Student: The target is the tail terminator.

Its sequence is MPDSFRLTTLKALTSALEEITIANGYQHDLADRVHRGRVIVTQEDEIPLVTILEKPVFPEQLPTPGGSAASETKLELLIQGFADDDRRNPTDPAYLLLADVQKRLAVEKLRSDGFDIFGLGERVMSLNIGQGVVRPPDAVVSDTAFFWLPVTLTIGEKFNDPFA

The binder, a minibinder, starts as GKAYFGRVPGLEDLPEEFQEKVAAMMNELLVWAIMSSPSDEEIEKRFEKILEEILEAFEEVDSDSDMTEEDLEEVLEKRLDFILEAGEASR

This is the structural model for those sequences.
């Protein structure tokens, strides 16, 4: 079963983040630690862990009418990272994990001078890496620090052939 | 360390499918608060709609729990406080 280009792009983002490994010169190992669409993380999940969530659209926010046959689609994403413990400086591990994620995304953003983001050619038109927000440990979220990083992908889609 | 994002503490005695419904709805609000930078008033208005739906679903829950609708509202308002804080931090 072929993936749509939207799903191909999201899988490529996932794969790029999973290349955050000590072997590849990073400070963390995120192989098998990056998940799309998981809104619930439990005590059974191993950290460090990264999730990729999409911006919700509520019924009151109607889709933009009248798109063209070939159009730009914005994938508005939230990358969350849950870092390891450090009792001396509790937010430091979240800053370090965020830095690895930002570094990895910058590598992909600049691939072939921006013309081959994620190795997917010019159909990925841009990767916007937003401002990361590091949060201290929180009784409701995580007993270690975490971060939120907004990311926006602009991709070209063909409404008559989403699998192209 | 441990991560436990998404679940709403205080509902453990209720059926798991209800807990997951609540978690999904409240998490949707949280992610929206983080990504869209709405005002506190906008977050609270959306929460009121979500609370209505949750309370309606709660009336149909068949469980031995002694939790009342007032108890449930208190739990969810505590979760709303966290969501408002997350929205402020993201603005």

Tutor: All the structures and outcomes we discuss are computed predictions, and none comes from an experiment.

Student: What happens in the first round, with Lys49Glu + Ala86Asn?

Tutor: It ranks worse than the starting sequence. In the binder's second helix, Lys49 forms a salt bridge with target Glu60, and glutamate loses it. In the third helix, Asn86 rests against target Trp148, as alanine does. The charge reversal is a plausible cause, though a polar amide may also suit that aromatic surface poorly.

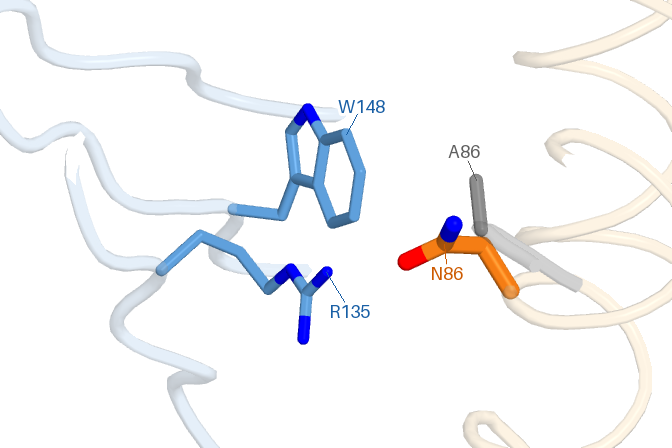
Ala86Asn near target Arg135 and Trp148, with the old side chain gray, the new one orange and target residues blue. The close-ups each come from a single predicted structure, whose polar contacts are dashed; the description keeps to bonds found in a majority of the models.

Student: And Phe5Arg + Lys49Glu?

Tutor: That scores far below the parent sequence. In the binder's N-terminal loop, Phe5 lies against target Gln80, Phe82 and Val141, with backbone hydrogen bonds to Val41 and Val141. Arginine gains a salt bridge to target Asp143 but gives up the Val141 bond, and the Glu60 bridge is gone again. The new charge pair apparently cannot cover those losses.

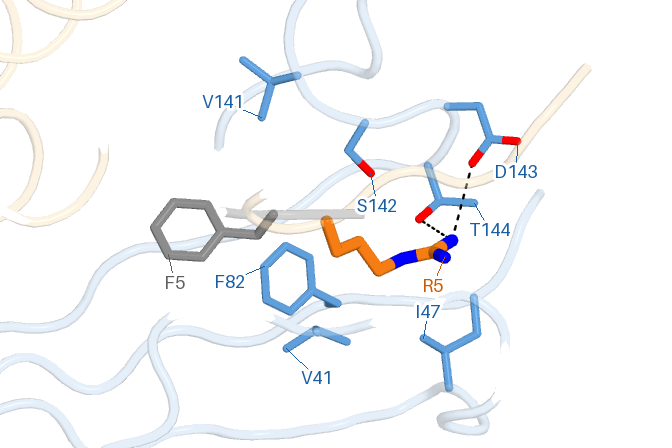
Phe5Arg with target Val41, Phe82, Val141 and Asp143.

Student: What about Ile34Leu + Lys49Gln?

Tutor: The pair underperforms in silico. Ile34, in the binder's first helix, touches target Leu78 and Trp148, whereas leucine keeps only Trp148. Neutral Gln49 has no lasting contact to replace the salt bridge. Either loss could be responsible.

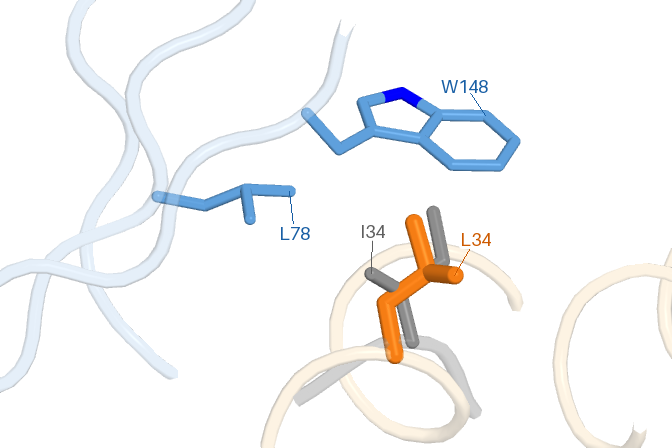
Ile34Leu beside target Leu78 and Trp148.

Student: How does Arg7Gln + Met35Ile fare?

Tutor: It ranks about level, so the parent sequence stays. Binder Ile35 meets the same target stretch as methionine: Lys55, Glu76, Leu77 and Leu78. Position 7 only grazes the target with either side chain. The site around 35 seems to accept another aliphatic residue of similar size.

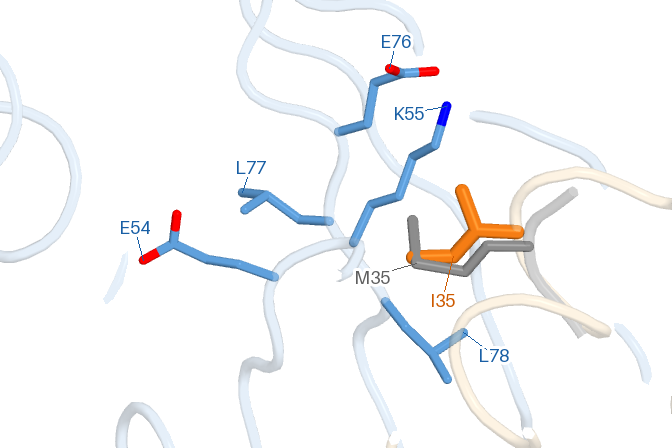
Met35Ile with target Lys55, Glu76, Leu77 and Leu78.

Student: What does Phe5Arg + Arg79Lys do?

Tutor: It is predicted to weaken binding. Binder Arg5 again pairs with target Asp143, but now lacks both of phenylalanine's backbone hydrogen bonds. Lys79, in the third helix, gains a hydrogen bond to the backbone of target Val140. Arg5 has now appeared in two losing pairs, which suggests that a charge is a poor substitute for the ring.

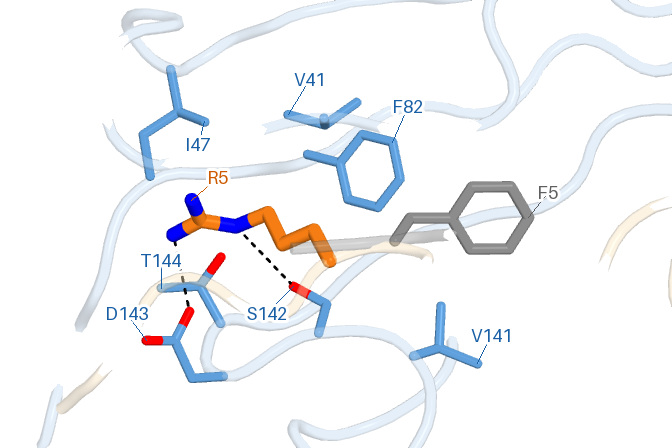
Phe5Arg among target Val41, Ile47, Phe82 and Asp143.

Student: And Phe5Met + Gly6Val?

Tutor: This scores below the parent sequence. Binder Met5 still reaches target Gln80 and Phe82, but loses the backbone bonds to Val41 and Val141. Val6 gains contact with target Val41. A flexible methionine may anchor the loop less well, or replacing glycine may restrict the shape its backbone can take.

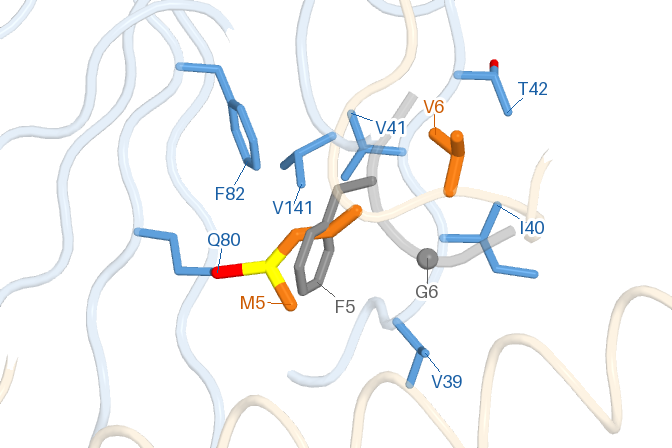
Phe5Met + Gly6Val near target Val41, Gln80, Phe82 and Val141.

Student: What comes of Trp32Lys + Met35Asn?

Tutor: It ranks far worse. In the parent sequence, Trp32 covers target Pro56 and Phe58, while Met35 lies along Lys55 and Glu76 to Leu78. The variant cannot be placed reliably on the target, so its contacts are unknown. Turning two neighboring hydrophobic residues polar probably removes much of the first helix's grip.

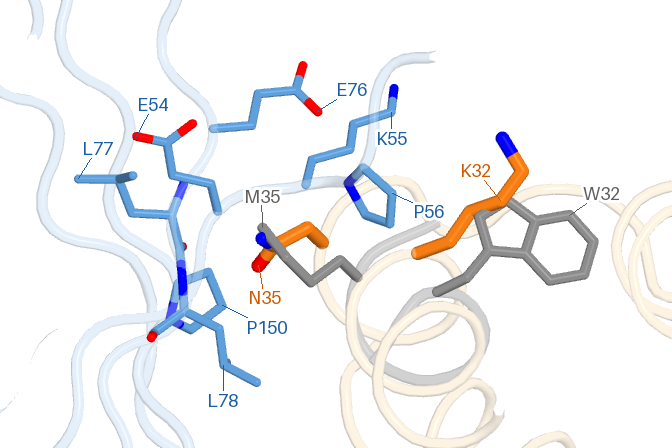
Trp32Lys + Met35Asn with target Lys55, Pro56, Leu77 and Leu78.

Student: What about Tyr4Arg + Val61Ser?

Tutor: It outperforms the parent sequence in silico and takes its place. Binder Tyr4 touches target Gln43 and the loop from Ala139 to Asp143; arginine keeps only Gln43, while binder Phe5 gains target Phe146. Position 61, in a binder loop, makes no lasting target contact either way. These contacts do not readily explain the gain, although a positive charge might suit the nearby acidic residues.

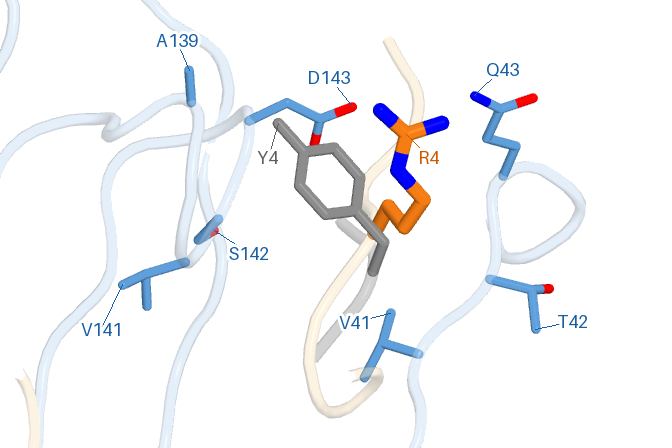
Tyr4Arg near target Gln43, Val141 and Asp143.

Student: From there, how does Gly1Trp + Arg4Thr do?

Tutor: It ranks worse. Binder Trp1 finds target Ala139 and Asp143, where glycine has no steady contact, but the short Thr4 only brushes Gln43 and its surroundings. A ring at the mobile chain end may be poor compensation for arginine's reach and charge.

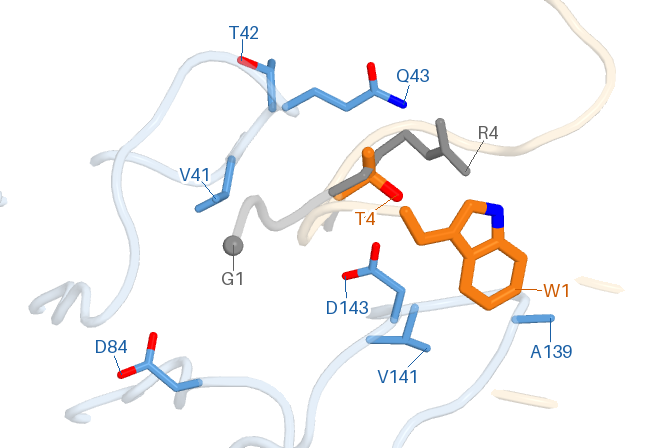
Gly1Trp + Arg4Thr near target Gln43, Ala139 and Asp143.

Student: And Leu30Asp + Met35Tyr?

Tutor: The result falls far below the parent sequence. Binder Tyr35 trades target Leu78 for Pro150 and hydrogen-bonds to the backbone of Leu77 and Val151. Neither leucine nor aspartate at 30 holds a target contact. Aspartate may destabilize the helix or put charge beside a hydrophobic surface, and tyrosine may be too bulky; the pair cannot separate these possibilities.

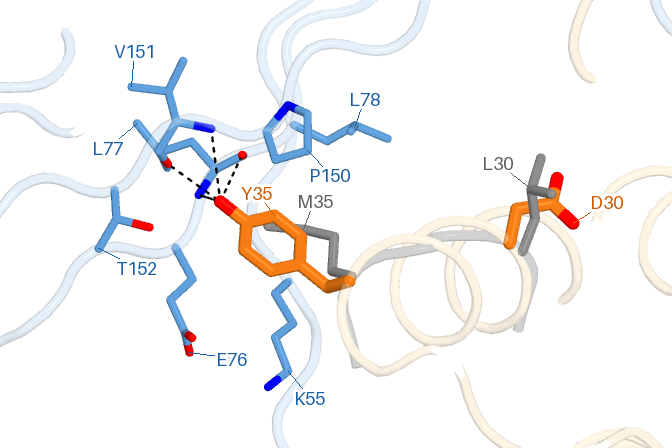
Leu30Asp + Met35Tyr with target Leu77, Leu78, Pro150 and Val151.

Student: What happens with Phe5Ile + Ser90Ala?

Tutor: It underperforms in silico. Binder Ile5 keeps target Phe82 and Phe146 and adds Trp148, but lets go of Val41, Val141 and Ser142, including the backbone bond to Val41. Position 90, near the binder's C-terminus, is marginal in both forms. Hydrophobicity alone appears insufficient at 5, where a flat ring may fit better.

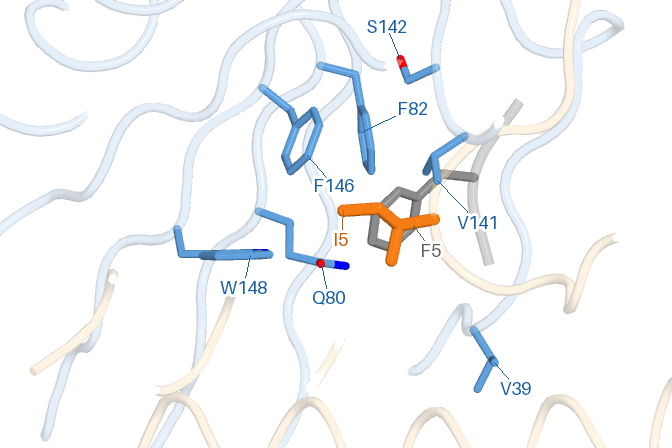
Phe5Ile among target Phe82, Val141, Phe146 and Trp148.

Student: And Ala3Glu + Glu20Thr?

Tutor: Predicted binding weakens. Both positions only skim the target before and after, but other contacts shift: binder Phe5 loses target Phe146, Arg7 loses Ile40 and Pro9 loses Val140, while Arg4 and Phe5 find new partners. Perhaps a negative charge near target Asp143 displaces the loop.

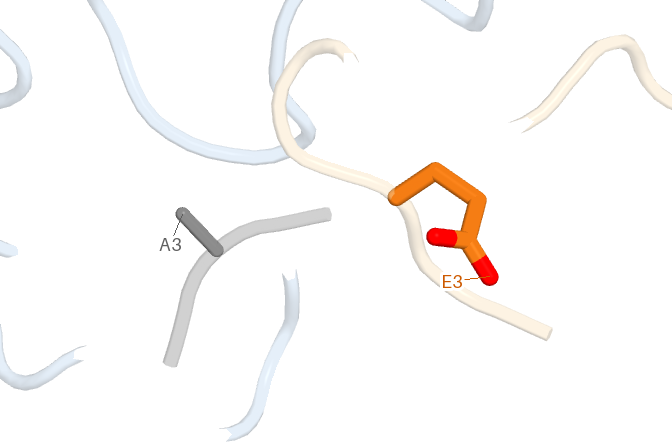
Ala3Glu, with the old binder overlaid on the new pose and no target residue close enough to draw.

Student: What about Ala3Gln + Glu20Gln?

Tutor: The ranking is essentially unchanged, and the parent sequence stays. Binder Gln3 nestles against target Val41, Ile47 and Phe82, and hydrogen-bonds to Gln43, Ser142, Asp143 and Thr144. Gln20 remains at the fringe of target Ile40. A richer set of contacts need not improve a prediction, perhaps because polar groups must shed water to make them.

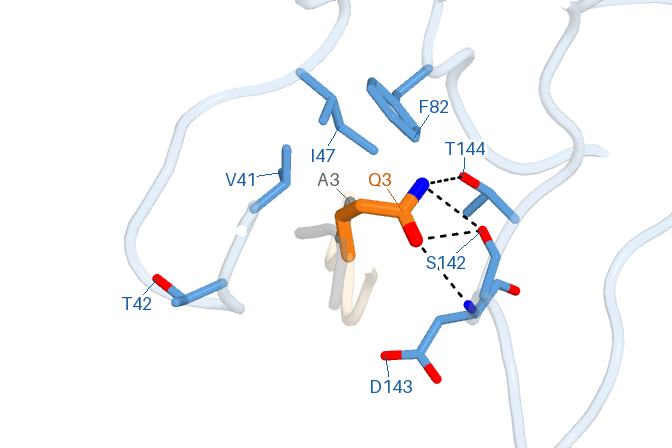
Ala3Gln with target Val41, Ile47, Phe82, Ser142 and Thr144.

Student: How does Met35Leu + Arg46Gln turn out?

Tutor: It scores above the parent sequence and is carried forward. Binder Leu35 keeps target Lys55, Leu77 and Leu78 and exchanges Glu76 for Pro150, while Leu30 now reaches Trp148. In the second helix, Gln46 retains target Phe58 but gives up arginine's salt bridge to Glu60. A snugger hydrophobic fit may explain the gain, and that bridge seems dispensable with Lys49 still present.

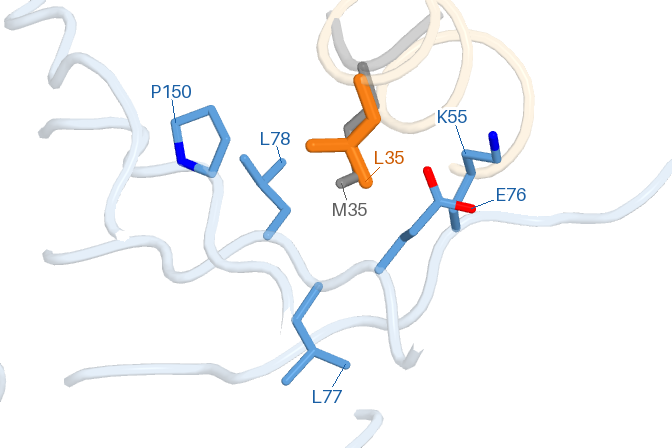
Met35Leu with target Lys55, Leu77, Leu78 and Pro150.

Student: What does Pro9Phe + Phe82Tyr do?

Tutor: It ranks worse. The binder's own Phe82, in the third helix, touches target Val141, Phe146 and Trp148; tyrosine keeps only Val141. In the N-terminal loop, Phe9 largely loses proline's contact with target Val140. The hydroxyl may be unwelcome in that nonpolar cluster, and the loop may miss proline's rigidity.

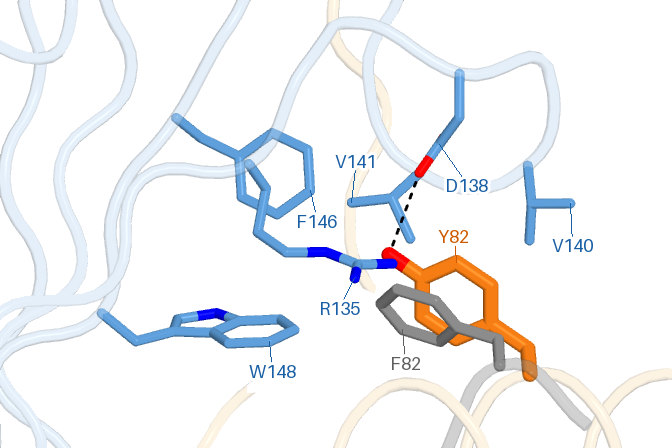
Binder Phe82Tyr near target Val141, Phe146 and Trp148.

Student: And Phe5Tyr + Leu30Phe?

Tutor: This is predicted to strengthen binding, and becomes the parent sequence. Binder Tyr5 preserves phenylalanine's contacts and adds a hydrogen bond to target Gln80. Phe30 spans target Leu78 and Trp148, where leucine reaches only Trp148, and binder Ser90 gains a hydrogen bond to that tryptophan. Both changes extend existing contacts, so either or both may help.

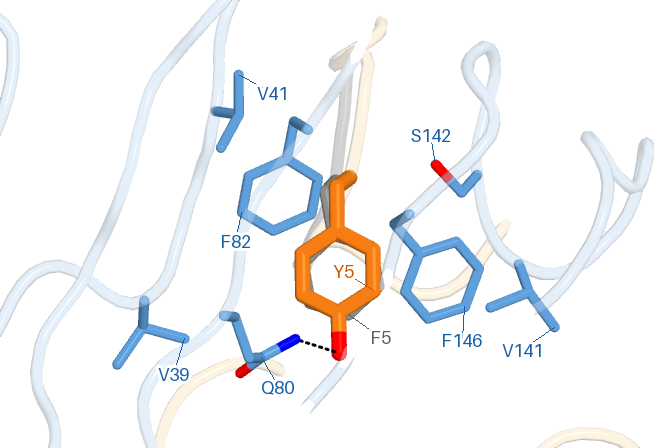
Phe5Tyr among target Val41, Gln80, Phe82 and Phe146.

Student: What about Arg4Gln + Arg79Asp?

Tutor: It scores below the parent sequence. By now, binder Arg4 makes backbone hydrogen bonds with target Val41 and Asp143 and lies against Thr42, Gln43 and Ile47. Glutamine only skims that area. Position 79 stays at the edge of target Val140. Making the binder more negative near an acidic target loop may be the cost.

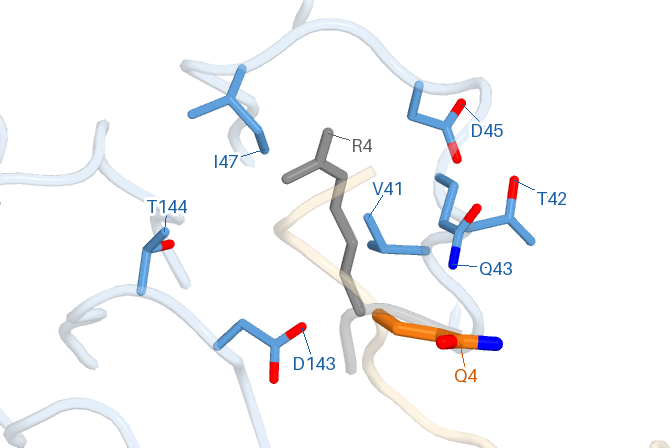
Arg4Gln near target Val41, Gln43, Ile47 and Asp143.

Student: And Arg4Gln + Arg7Leu?

Tutor: It performs about the same in silico and is not kept. Here binder Gln4 hydrogen-bonds to target Gln43, and Leu7 contacts Ile40 as arginine does. So Arg4 is not indispensable. Asp79 may account for the previous drop, unless Leu7 is offsetting a loss here.

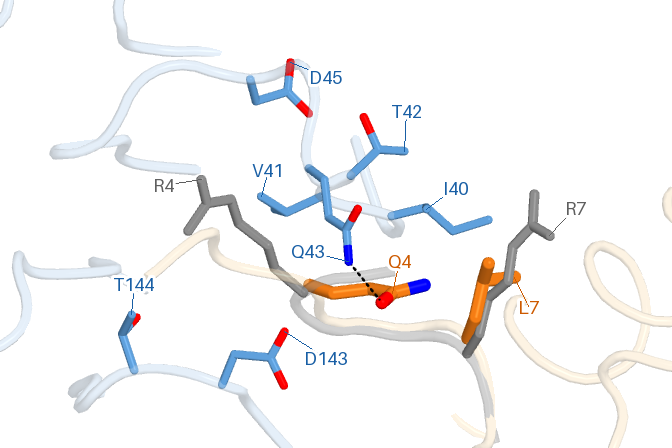
Arg4Gln + Arg7Leu near target Ile40, Gln43 and Asp143.

Student: Which design comes out best overall?

Tutor: The one carrying Tyr4Arg + Phe5Tyr + Leu30Phe + Met35Leu + Arg46Gln + Val61Ser. It ranks far better than the start, and its interface is predicted with confidence.

Its sequence is GKARYGRVPGLEDLPEEFQEKVAAMMNELFVWAILSSPSDEEIEKQFEKILEEILEAFEESDSDSDMTEEDLEEVLEKRLDFILEAGEASR

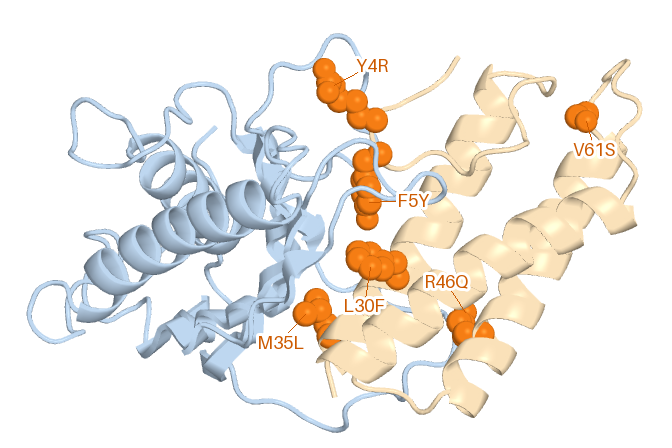
The final complex, with the target pale blue, the binder pale orange and side chains that differ from the start as orange spheres.

Student: So what does this target want from a binder?

Tutor: The predictions favor a hydrophobic first helix against the target's strands and neighboring loop: Phe30 and Ile34 on target Leu78 and Trp148, Val31 and Trp32 around Pro56, and a medium aliphatic residue at 35, with leucine in the best design.

In the N-terminal loop, they favor an aromatic ring at 5, with a backbone bond to target Val41; tyrosine also bonds to Gln80. A long polar side chain, arginine or possibly glutamine, suits 4. Binder Phe82 and Ala86 help cover target Trp148, while Lys49 and Glu85 pair with target Glu60 and Arg135.

They disfavor designs with nonaromatic residues at 5, polar replacements on the first helix's hydrophobic face, tyrosine at 35 or 82, acids at 3 or 79, or no lysine at 49. Since every change comes with a partner, each of these preferences remains an inference.